Student: The target is the phosphocarrier protein NPr from Alphaproteobacteria. Its largely helical site mixes alanine, valine, leucine and methionine with charges of both signs. How can a nanobody cover the greasy parts without stranding polar groups away from water?

The target sequence is: MPTRRFEIVNEKGLHARASARFVETVELFDARARVARDGLVAEGDSLMGLLMLTASRGTTIEVEASGAEAEAMLDALGELIATRFGEEM

The starting nanobody is: ELQLVESGGGLVQAGGSLTVSCAASGFTLRDYIMHWSRQAPGKERELVATITRRGKIDYADTVKGRFTISRDNAKNTLYLQMNSLKPEDTAMYYCARSQPGSPSDYYWGQGTQVTVSG

Backbone model:
């Protein structure tokens, strides 16, 4: 199962709008994501779970993916995070 | 023109049930992550229940087992069925849609008041 680490770079971190964008991205793929930060774990399609991770700017999340499109999903999530979830800051 | 209109709130006795509705217009409800939030007097707004585009549902621990979120895509309407109501559930209940590409986190309706007595 592929796993990647992503640094949160947008000013607000994994707040409500960013978490919603994350969920929307995960749901585009035939894949599942398990997201972890400092021992906290959430499903990548769980808005409430992602919010509970409290991943602020500068923190690293680990995403373990499974399913037929796992690598494509991870690529898309990496791009989403690197472009700050579409936020200017 | 985007609108979220909540309705169905009211006064109910503890232990009772109530269903609140959110009629959406100007967009297709199924294309967005939708949720119910509530705000009690003197408290911050809290997330109560969510439903994703693919139908993944999550509930706050405080309402799990008692509340049910659902949607009727033909009527473009979101529902929250509330059972075993407690005085602590007294709040203004808001329907919300994720708002991608905007600095605002959510698009909110006007809210509907639920008051639980006893």

Tutor: That depends on each side chain's shape and chemistry. All structures and binding effects here are computed estimates, with no experimental test behind them. Numbering runs sequentially along each chain, without an antibody scheme.

Student: In the binder's CDR2 loop, Asp58 rests against target Ser46 and hydrogen-bonds to it. What does Asp58Ser do?

Tutor: It is predicted to be very damaging. No reliable binding arrangement emerges, so new contacts are unknown. Serine may be too short, or lack the charge, to replace the carboxylate.

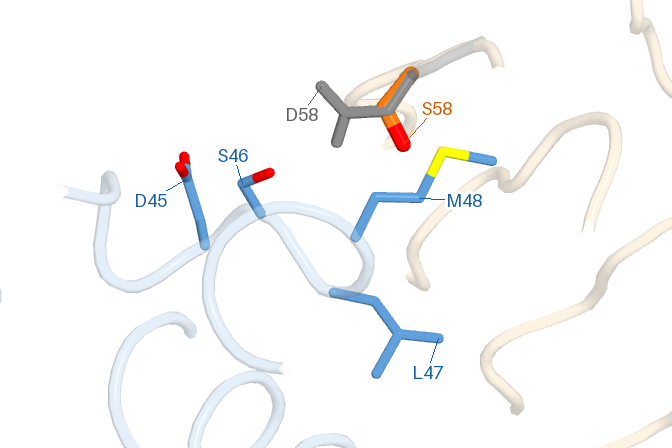
Asp58Ser is overlaid on the earlier pose near target Ser46 and Met48, with the old side chain gray, the new one orange and target residues blue. Only one of the repeated predictions is pictured each time, with dashes for its possible hydrogen bonds; only those that persist from model to model count as bonds in the text.

Student: Suppose Asp58Glu keeps that charge, while Asp105Gly removes a CDR3 side chain that hydrogen-bonds to target His15 and touches Ala16?

Tutor: The modelled interaction gets much weaker. Glu58 still bonds to target Ser46 and reaches the backbone of Leu47 and Met48, while Gly105 only grazes target Arg17. The longer acid may fit awkwardly, but this pair cannot assign the blame.

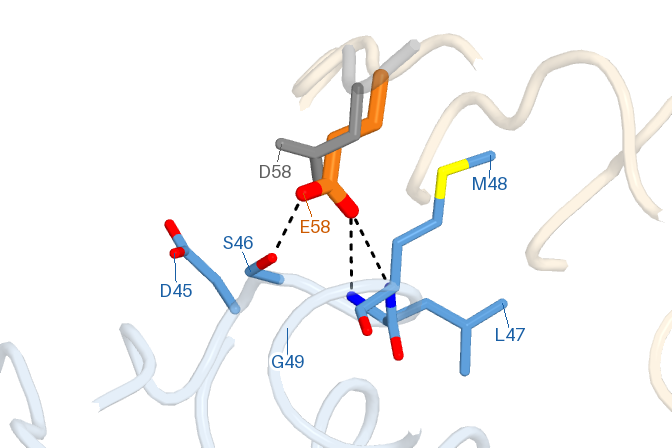
Asp58Glu is shown beside target Ser46, Leu47 and Met48.

Student: Binder Lys56 forms salt bridges with target Glu43 and Asp45, and binder Ser104 hardly reaches target Arg17. What about Lys56Arg with Ser104Asp?

Tutor: That is a predicted gain, and both enter the baseline, the best design so far. Arg56 keeps the bridge to target Asp45 and lies against Glu43 and Ser46. The backbones of binder Pro103 and Asp104 hydrogen-bond to target Arg17, which also gains a salt bridge from binder Asp105. Arginine's broad tip, a more acidic CDR3, or both could help.

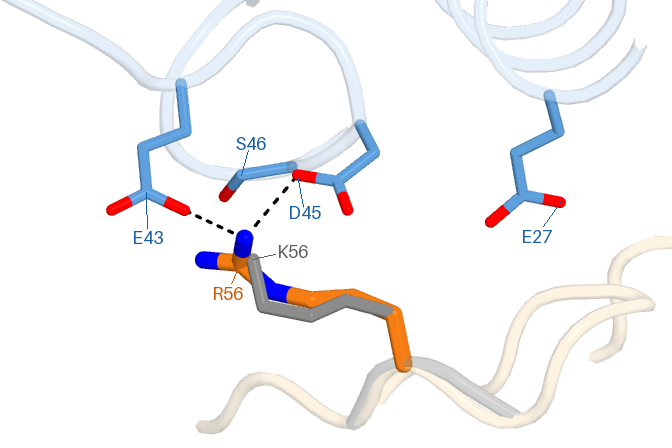
Lys56Arg is shown with target Glu43, Asp45 and Ser46.

Student: Binder Asp58 now touches target Met48 as well as Ser46, and binder Tyr106 sits against target Ala16. How do Asp58Thr and Tyr106Thr fare together?

Tutor: They bring a large predicted loss, leaving no dependable model of the complex. Losing either the carboxylate or the aromatic ring could be responsible.

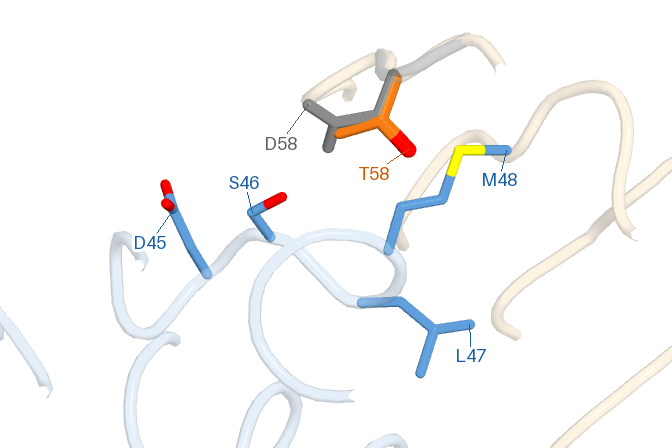
Asp58Thr is overlaid on the earlier pose near target Ser46 and Met48.

Student: In CDR2, Thr52 touches target Val23 and hydrogen-bonds to Glu27, while binder Arg54 makes backbone hydrogen bonds with that same glutamate. What happens with Thr52Ser and Arg54His?

Tutor: The modelled interaction gets weaker. Both positions keep their hydrogen bonds, and binder Arg53 adds a salt bridge to target Glu27, but Ser52 loses the packing against target Val23 and Glu27. Threonine's missing methyl may matter, as may arginine's missing charge.

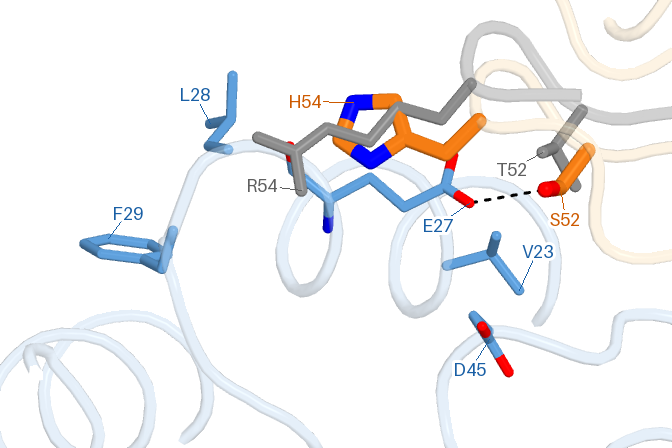
Thr52Ser and Arg54His are shown with target Val23, Glu27 and Phe29.

Student: Binder Asp104 bonds to target Arg17 through its backbone. Does Asp104Leu matter?

Tutor: It is predicted to be damaging. Leu104 scarcely meets target Arg17, and binder Pro103 loses its bond there too. Aspartate may help position the loop or attract the arginine, so a backbone contact can still depend on the side chain.

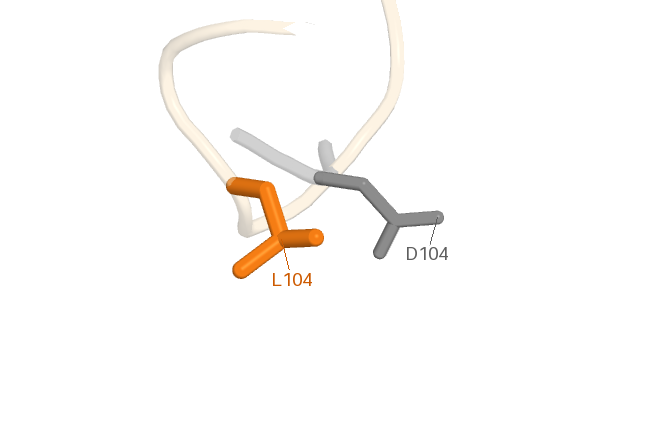
Asp104Leu is shown with the old binder overlaid on the new pose.

Student: Ile33 in CDR1 lies against target Ala20, Val23 and Glu24. What comes of Ile33Trp?

Tutor: A large predicted loss, with the binder's placement left uncertain. Tryptophan's double ring is probably too bulky for the space against this helix.

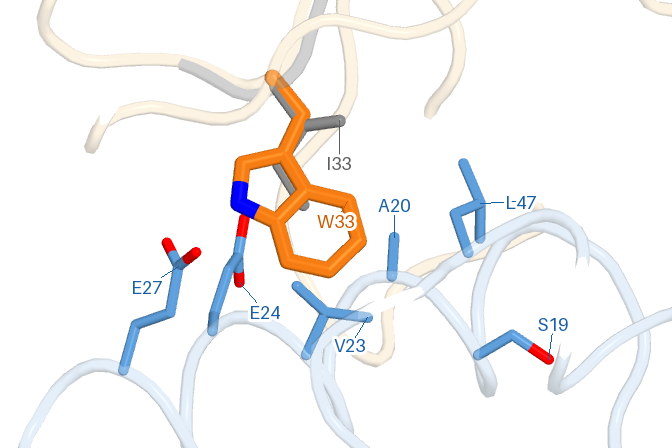
Ile33Trp is overlaid on the earlier pose near target Ala20, Val23 and Glu24.

Student: Consider Asp58Gln, at the contact with target Ser46 and Met48, plus Ser102Tyr, where the binder's backbone bonds to target Arg17.

Tutor: The pair is predicted to be very damaging, and gives no trustworthy structure. Glutamine removes a charge and tyrosine adds bulk; either might disturb the fit.

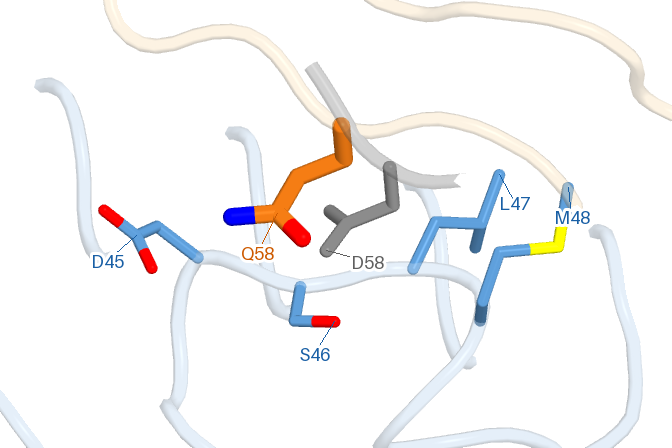
Asp58Gln is shown near target Asp45, Ser46 and Met48.

Student: And Asp58Tyr alone, replacing the acid beside target Ser46 and Met48?

Tutor: The modelled interaction gets far weaker, with no settled arrangement to inspect. A large, neutral phenol seems a poor substitute for a compact, charged hydrogen-bond acceptor.

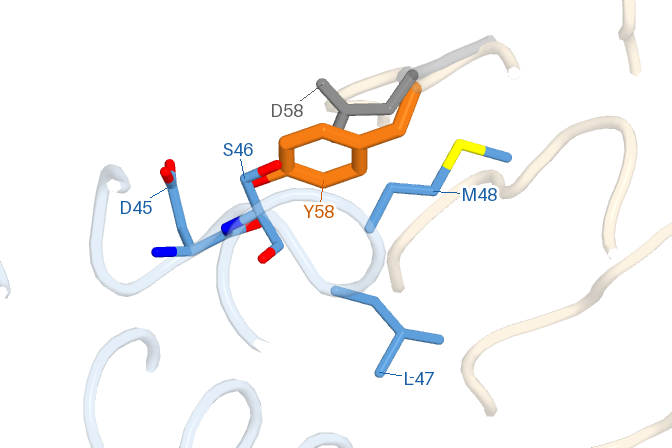
Asp58Tyr is overlaid on the earlier pose beside target Ser46 and Met48.

Student: Binder Arg54 leans on target Glu27, and their hydrogen bonds involve backbone atoms. What does Arg54Val do?

Tutor: It produces a large predicted loss, and its contacts cannot be read reliably. Valine branches right beside the backbone, which could distort the loop. It also removes a positive charge near an acid.

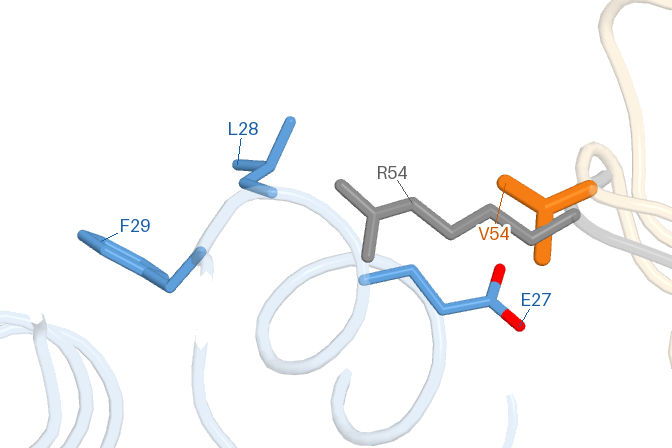
Arg54Val is shown with target Glu27, Leu28 and Phe29.

Student: Pro100 in CDR3 only brushes target Arg21. What if Pro100Trp accompanies Asp58Thr at the contact with target Ser46?

Tutor: That variant is predicted to be very damaging and has no convincing bound structure. Asp58Thr is a suspect, given the other results at that position, but tryptophan's effect cannot be separated from it.

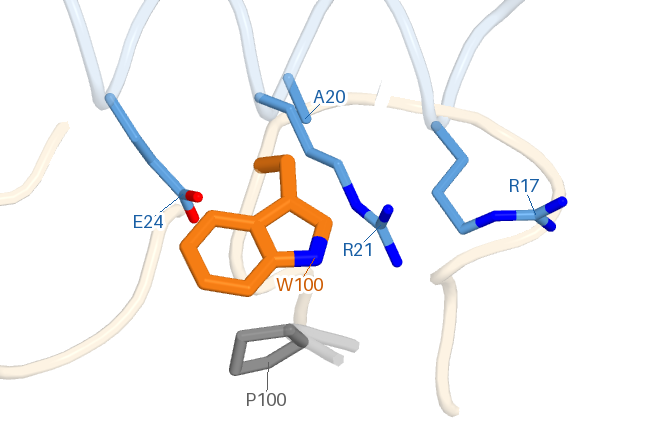
Pro100Trp is overlaid on the earlier pose near target Arg17, Arg21 and Glu24.

Student: Back at the contact with target Glu27, how does Arg54Ile compare with the baseline?

Tutor: The predicted loss is large, and the pose is unresolved. Isoleucine shares valine's early branching and lack of charge. Histidine, which lacks that branching, retains the backbone bonds, suggesting that loop shape matters here.

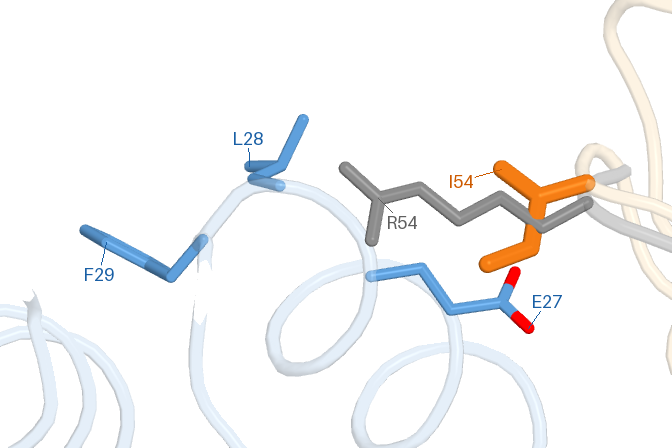
Arg54Ile is shown beside target Glu27, Leu28 and Phe29.

Student: What about Ser102Met, where the binder's backbone bonds to target Arg17?

Tutor: It is predicted to be tolerated, with essentially no change, so the baseline keeps serine. Met102 only skims target Arg17, and binder Pro103 and Asp105 lose their bonds to it. The contacts do not explain why this costs so little.

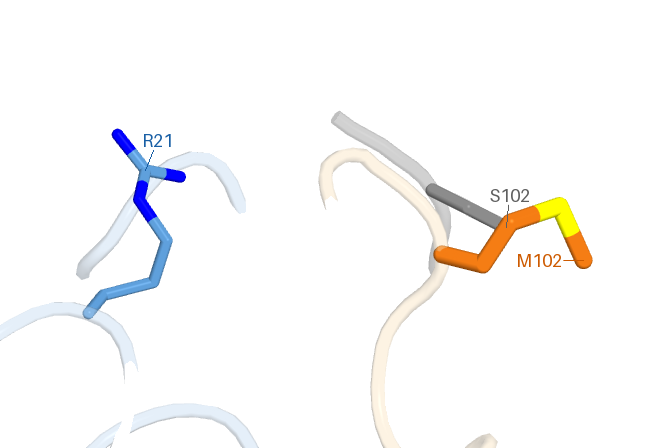
Ser102Met is shown with target Arg21.

Student: Binder Thr52 both touches target Val23 and hydrogen-bonds to Glu27. How does Thr52Asn fare?

Tutor: The modelled interaction becomes much weaker. Asn52 bonds to target Glu27 and the backbone of Asp45, but threonine's packing disappears, as does one backbone bond from binder Arg54. An extra hydrogen bond apparently cannot replace a snug fit.

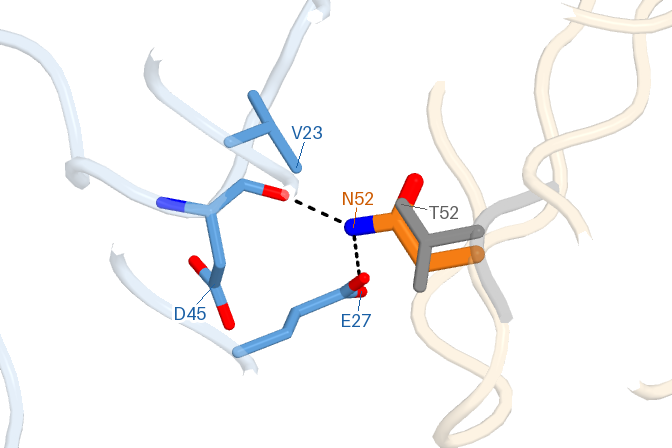
Thr52Asn is shown with target Val23, Glu27 and Asp45.

Student: Binder Ile33 contacts target Ala20, Val23 and Glu24, while binder Asp105 forms a salt bridge with target Arg17. What follows from Ile33Leu with Asp105Gly?

Tutor: The pair is predicted to be advantageous and joins the baseline. Leu33 touches target Val23 and Leu47, while Gly105 has little contact with target Arg17. Binder Pro100 now meets target Arg21, and binder Arg53 bonds to the backbone of target Glu27. Leucine may suit the hydrophobic patch, or glycine may let CDR3 settle. This also hints that Asp58Glu causes the earlier loss in its pairing with Asp105Gly.

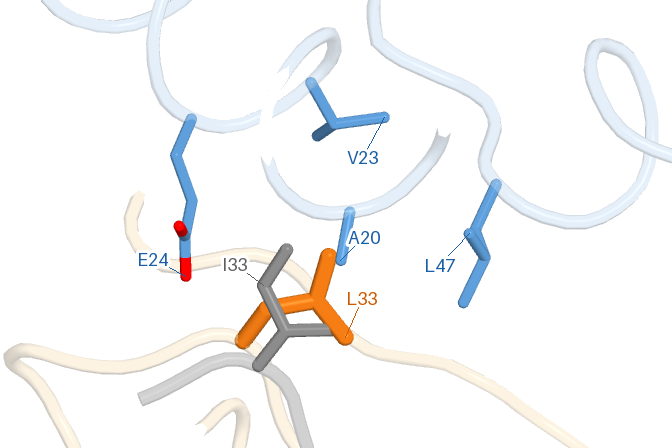
Ile33Leu is shown among target Ala20, Val23, Glu24 and Leu47.

Student: Ser98 in CDR3 hydrogen-bonds to target Glu24. What is the effect of Ser98Phe?

Tutor: A predicted loss. The ring touches target Arg17, Ala20, Arg21 and Glu24, but the hydrogen bond is gone. Covering charged groups without offering a polar partner probably costs more than the packing returns.

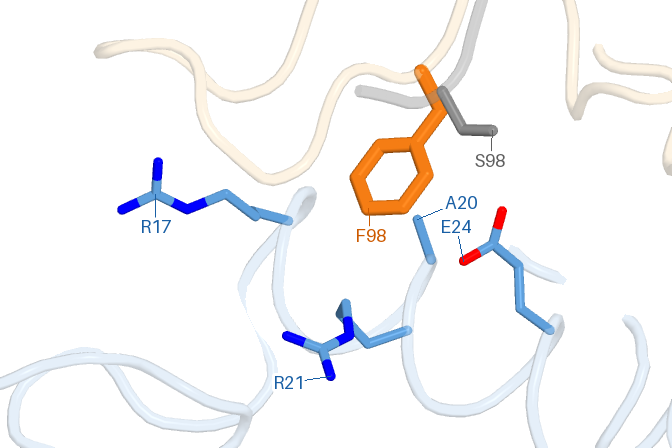
Ser98Phe is shown with target Arg17, Ala20, Arg21 and Glu24.

Student: Binder Tyr106 now rests on target Ala16 and Ala20. What does removing its hydroxyl with Tyr106Phe do?

Tutor: The modelled interaction gets much stronger, and this becomes the baseline. Phe106 touches the same alanines, while binder Leu47 loses contact with target Met48, so the contacts alone do not explain the gain. Plausibly, the ring now covers a nonpolar patch without the cost of stripping water from a hydroxyl.

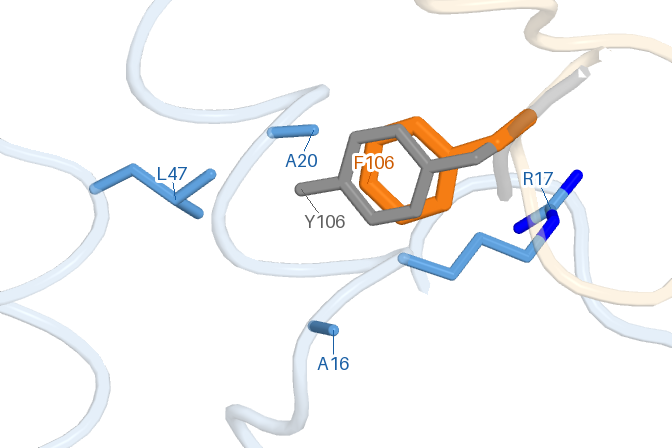
Tyr106Phe is shown beside target Ala16, Arg17, Ala20 and Leu47.

Student: Binder Asp58 still bonds to target Ser46 and touches Met48. Would Asp58Ile suit that methionine?

Tutor: It is predicted to be very damaging, with no credible placement of the binder. Isoleucine's side chain cannot hydrogen-bond, and any hydrophobic benefit seems insufficient to compensate.

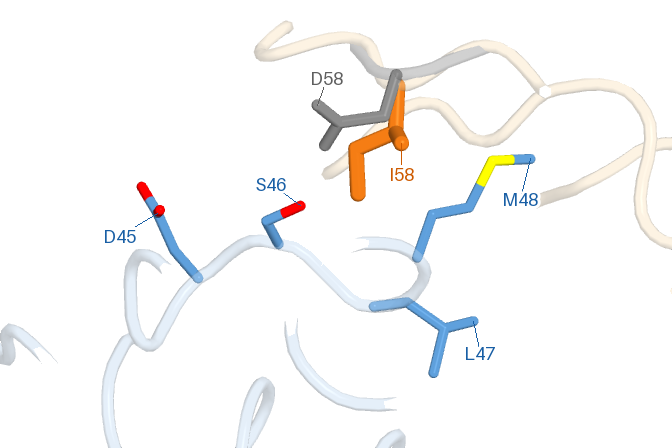
Asp58Ile is overlaid on the earlier pose near target Ser46 and Met48.

Student: Binder Tyr59 only grazes target Met48, as binder Gly105 does target Arg17. What about Tyr59His with Gly105Ser?

Tutor: Together they give a predicted loss. Both new residues remain peripheral, but binder Pro100 loses its contacts with target Arg17 and Arg21, while binder Pro103 regains a backbone bond to target Arg17. A shift in CDR3 could be the cause, though neither substitution is isolated.

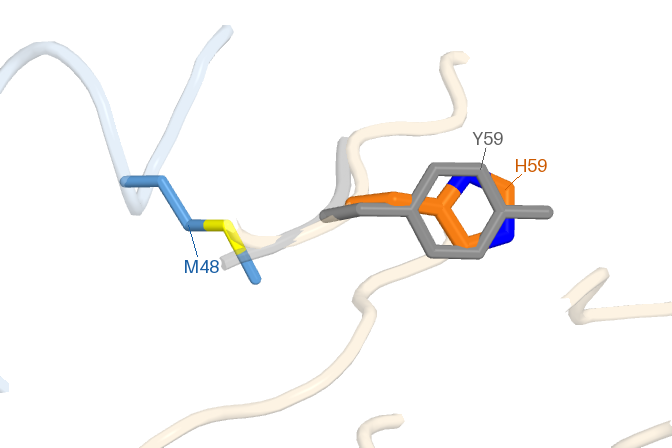
Tyr59His is shown near target Met48.

Student: Which design comes out best overall?

Tutor: The one carrying Ile33Leu, Lys56Arg, Ser104Asp, Asp105Gly and Tyr106Phe. It shows a large predicted gain over the start, with a confidently modelled interface.

Its sequence is: ELQLVESGGGLVQAGGSLTVSCAASGFTLRDYLMHWSRQAPGKERELVATITRRGRIDYADTVKGRFTISRDNAKNTLYLQMNSLKPEDTAMYYCARSQPGSPDGFYWGQGTQVTVSG

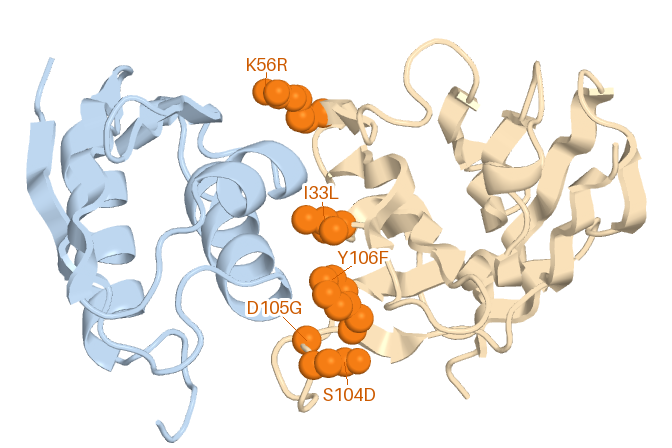
The final complex shows the target in pale blue and the binder in pale orange, with side chains that differ from the start as orange spheres.

Student: So what does this target want from a binder?

Tutor: The predictions favor closely fitted nonpolar side chains on its nonpolar patches. Binder Phe106 over target Ala16 and Ala20 has the clearest support. Binder Leu33 covers target Val23 and Leu47, and binder Thr50 meets target Leu47 and Met48.

Around them, the predictions favor specific polar partners: binder Asp58 for target Ser46, binder Thr52 and Arg54 for target Glu27, binder Arg56 for target Asp45, and binder Ser98 for target Glu24. The CDR3 backbone engages target Arg17, with Asp104 and Gly105 possibly shaping the loop. The gains involving Leu33, Arg56 and Gly105 come only from paired substitutions, so their individual value is less certain.

In the binder, the predictions argue against replacing Asp58, giving up threonine's packing at 52, branching beside the backbone at 54, placing leucine at 104, or putting bulky rings at 33 or 98. Extra contacts are not expected to help when they sacrifice a close fit or deprive a charged group of its partner.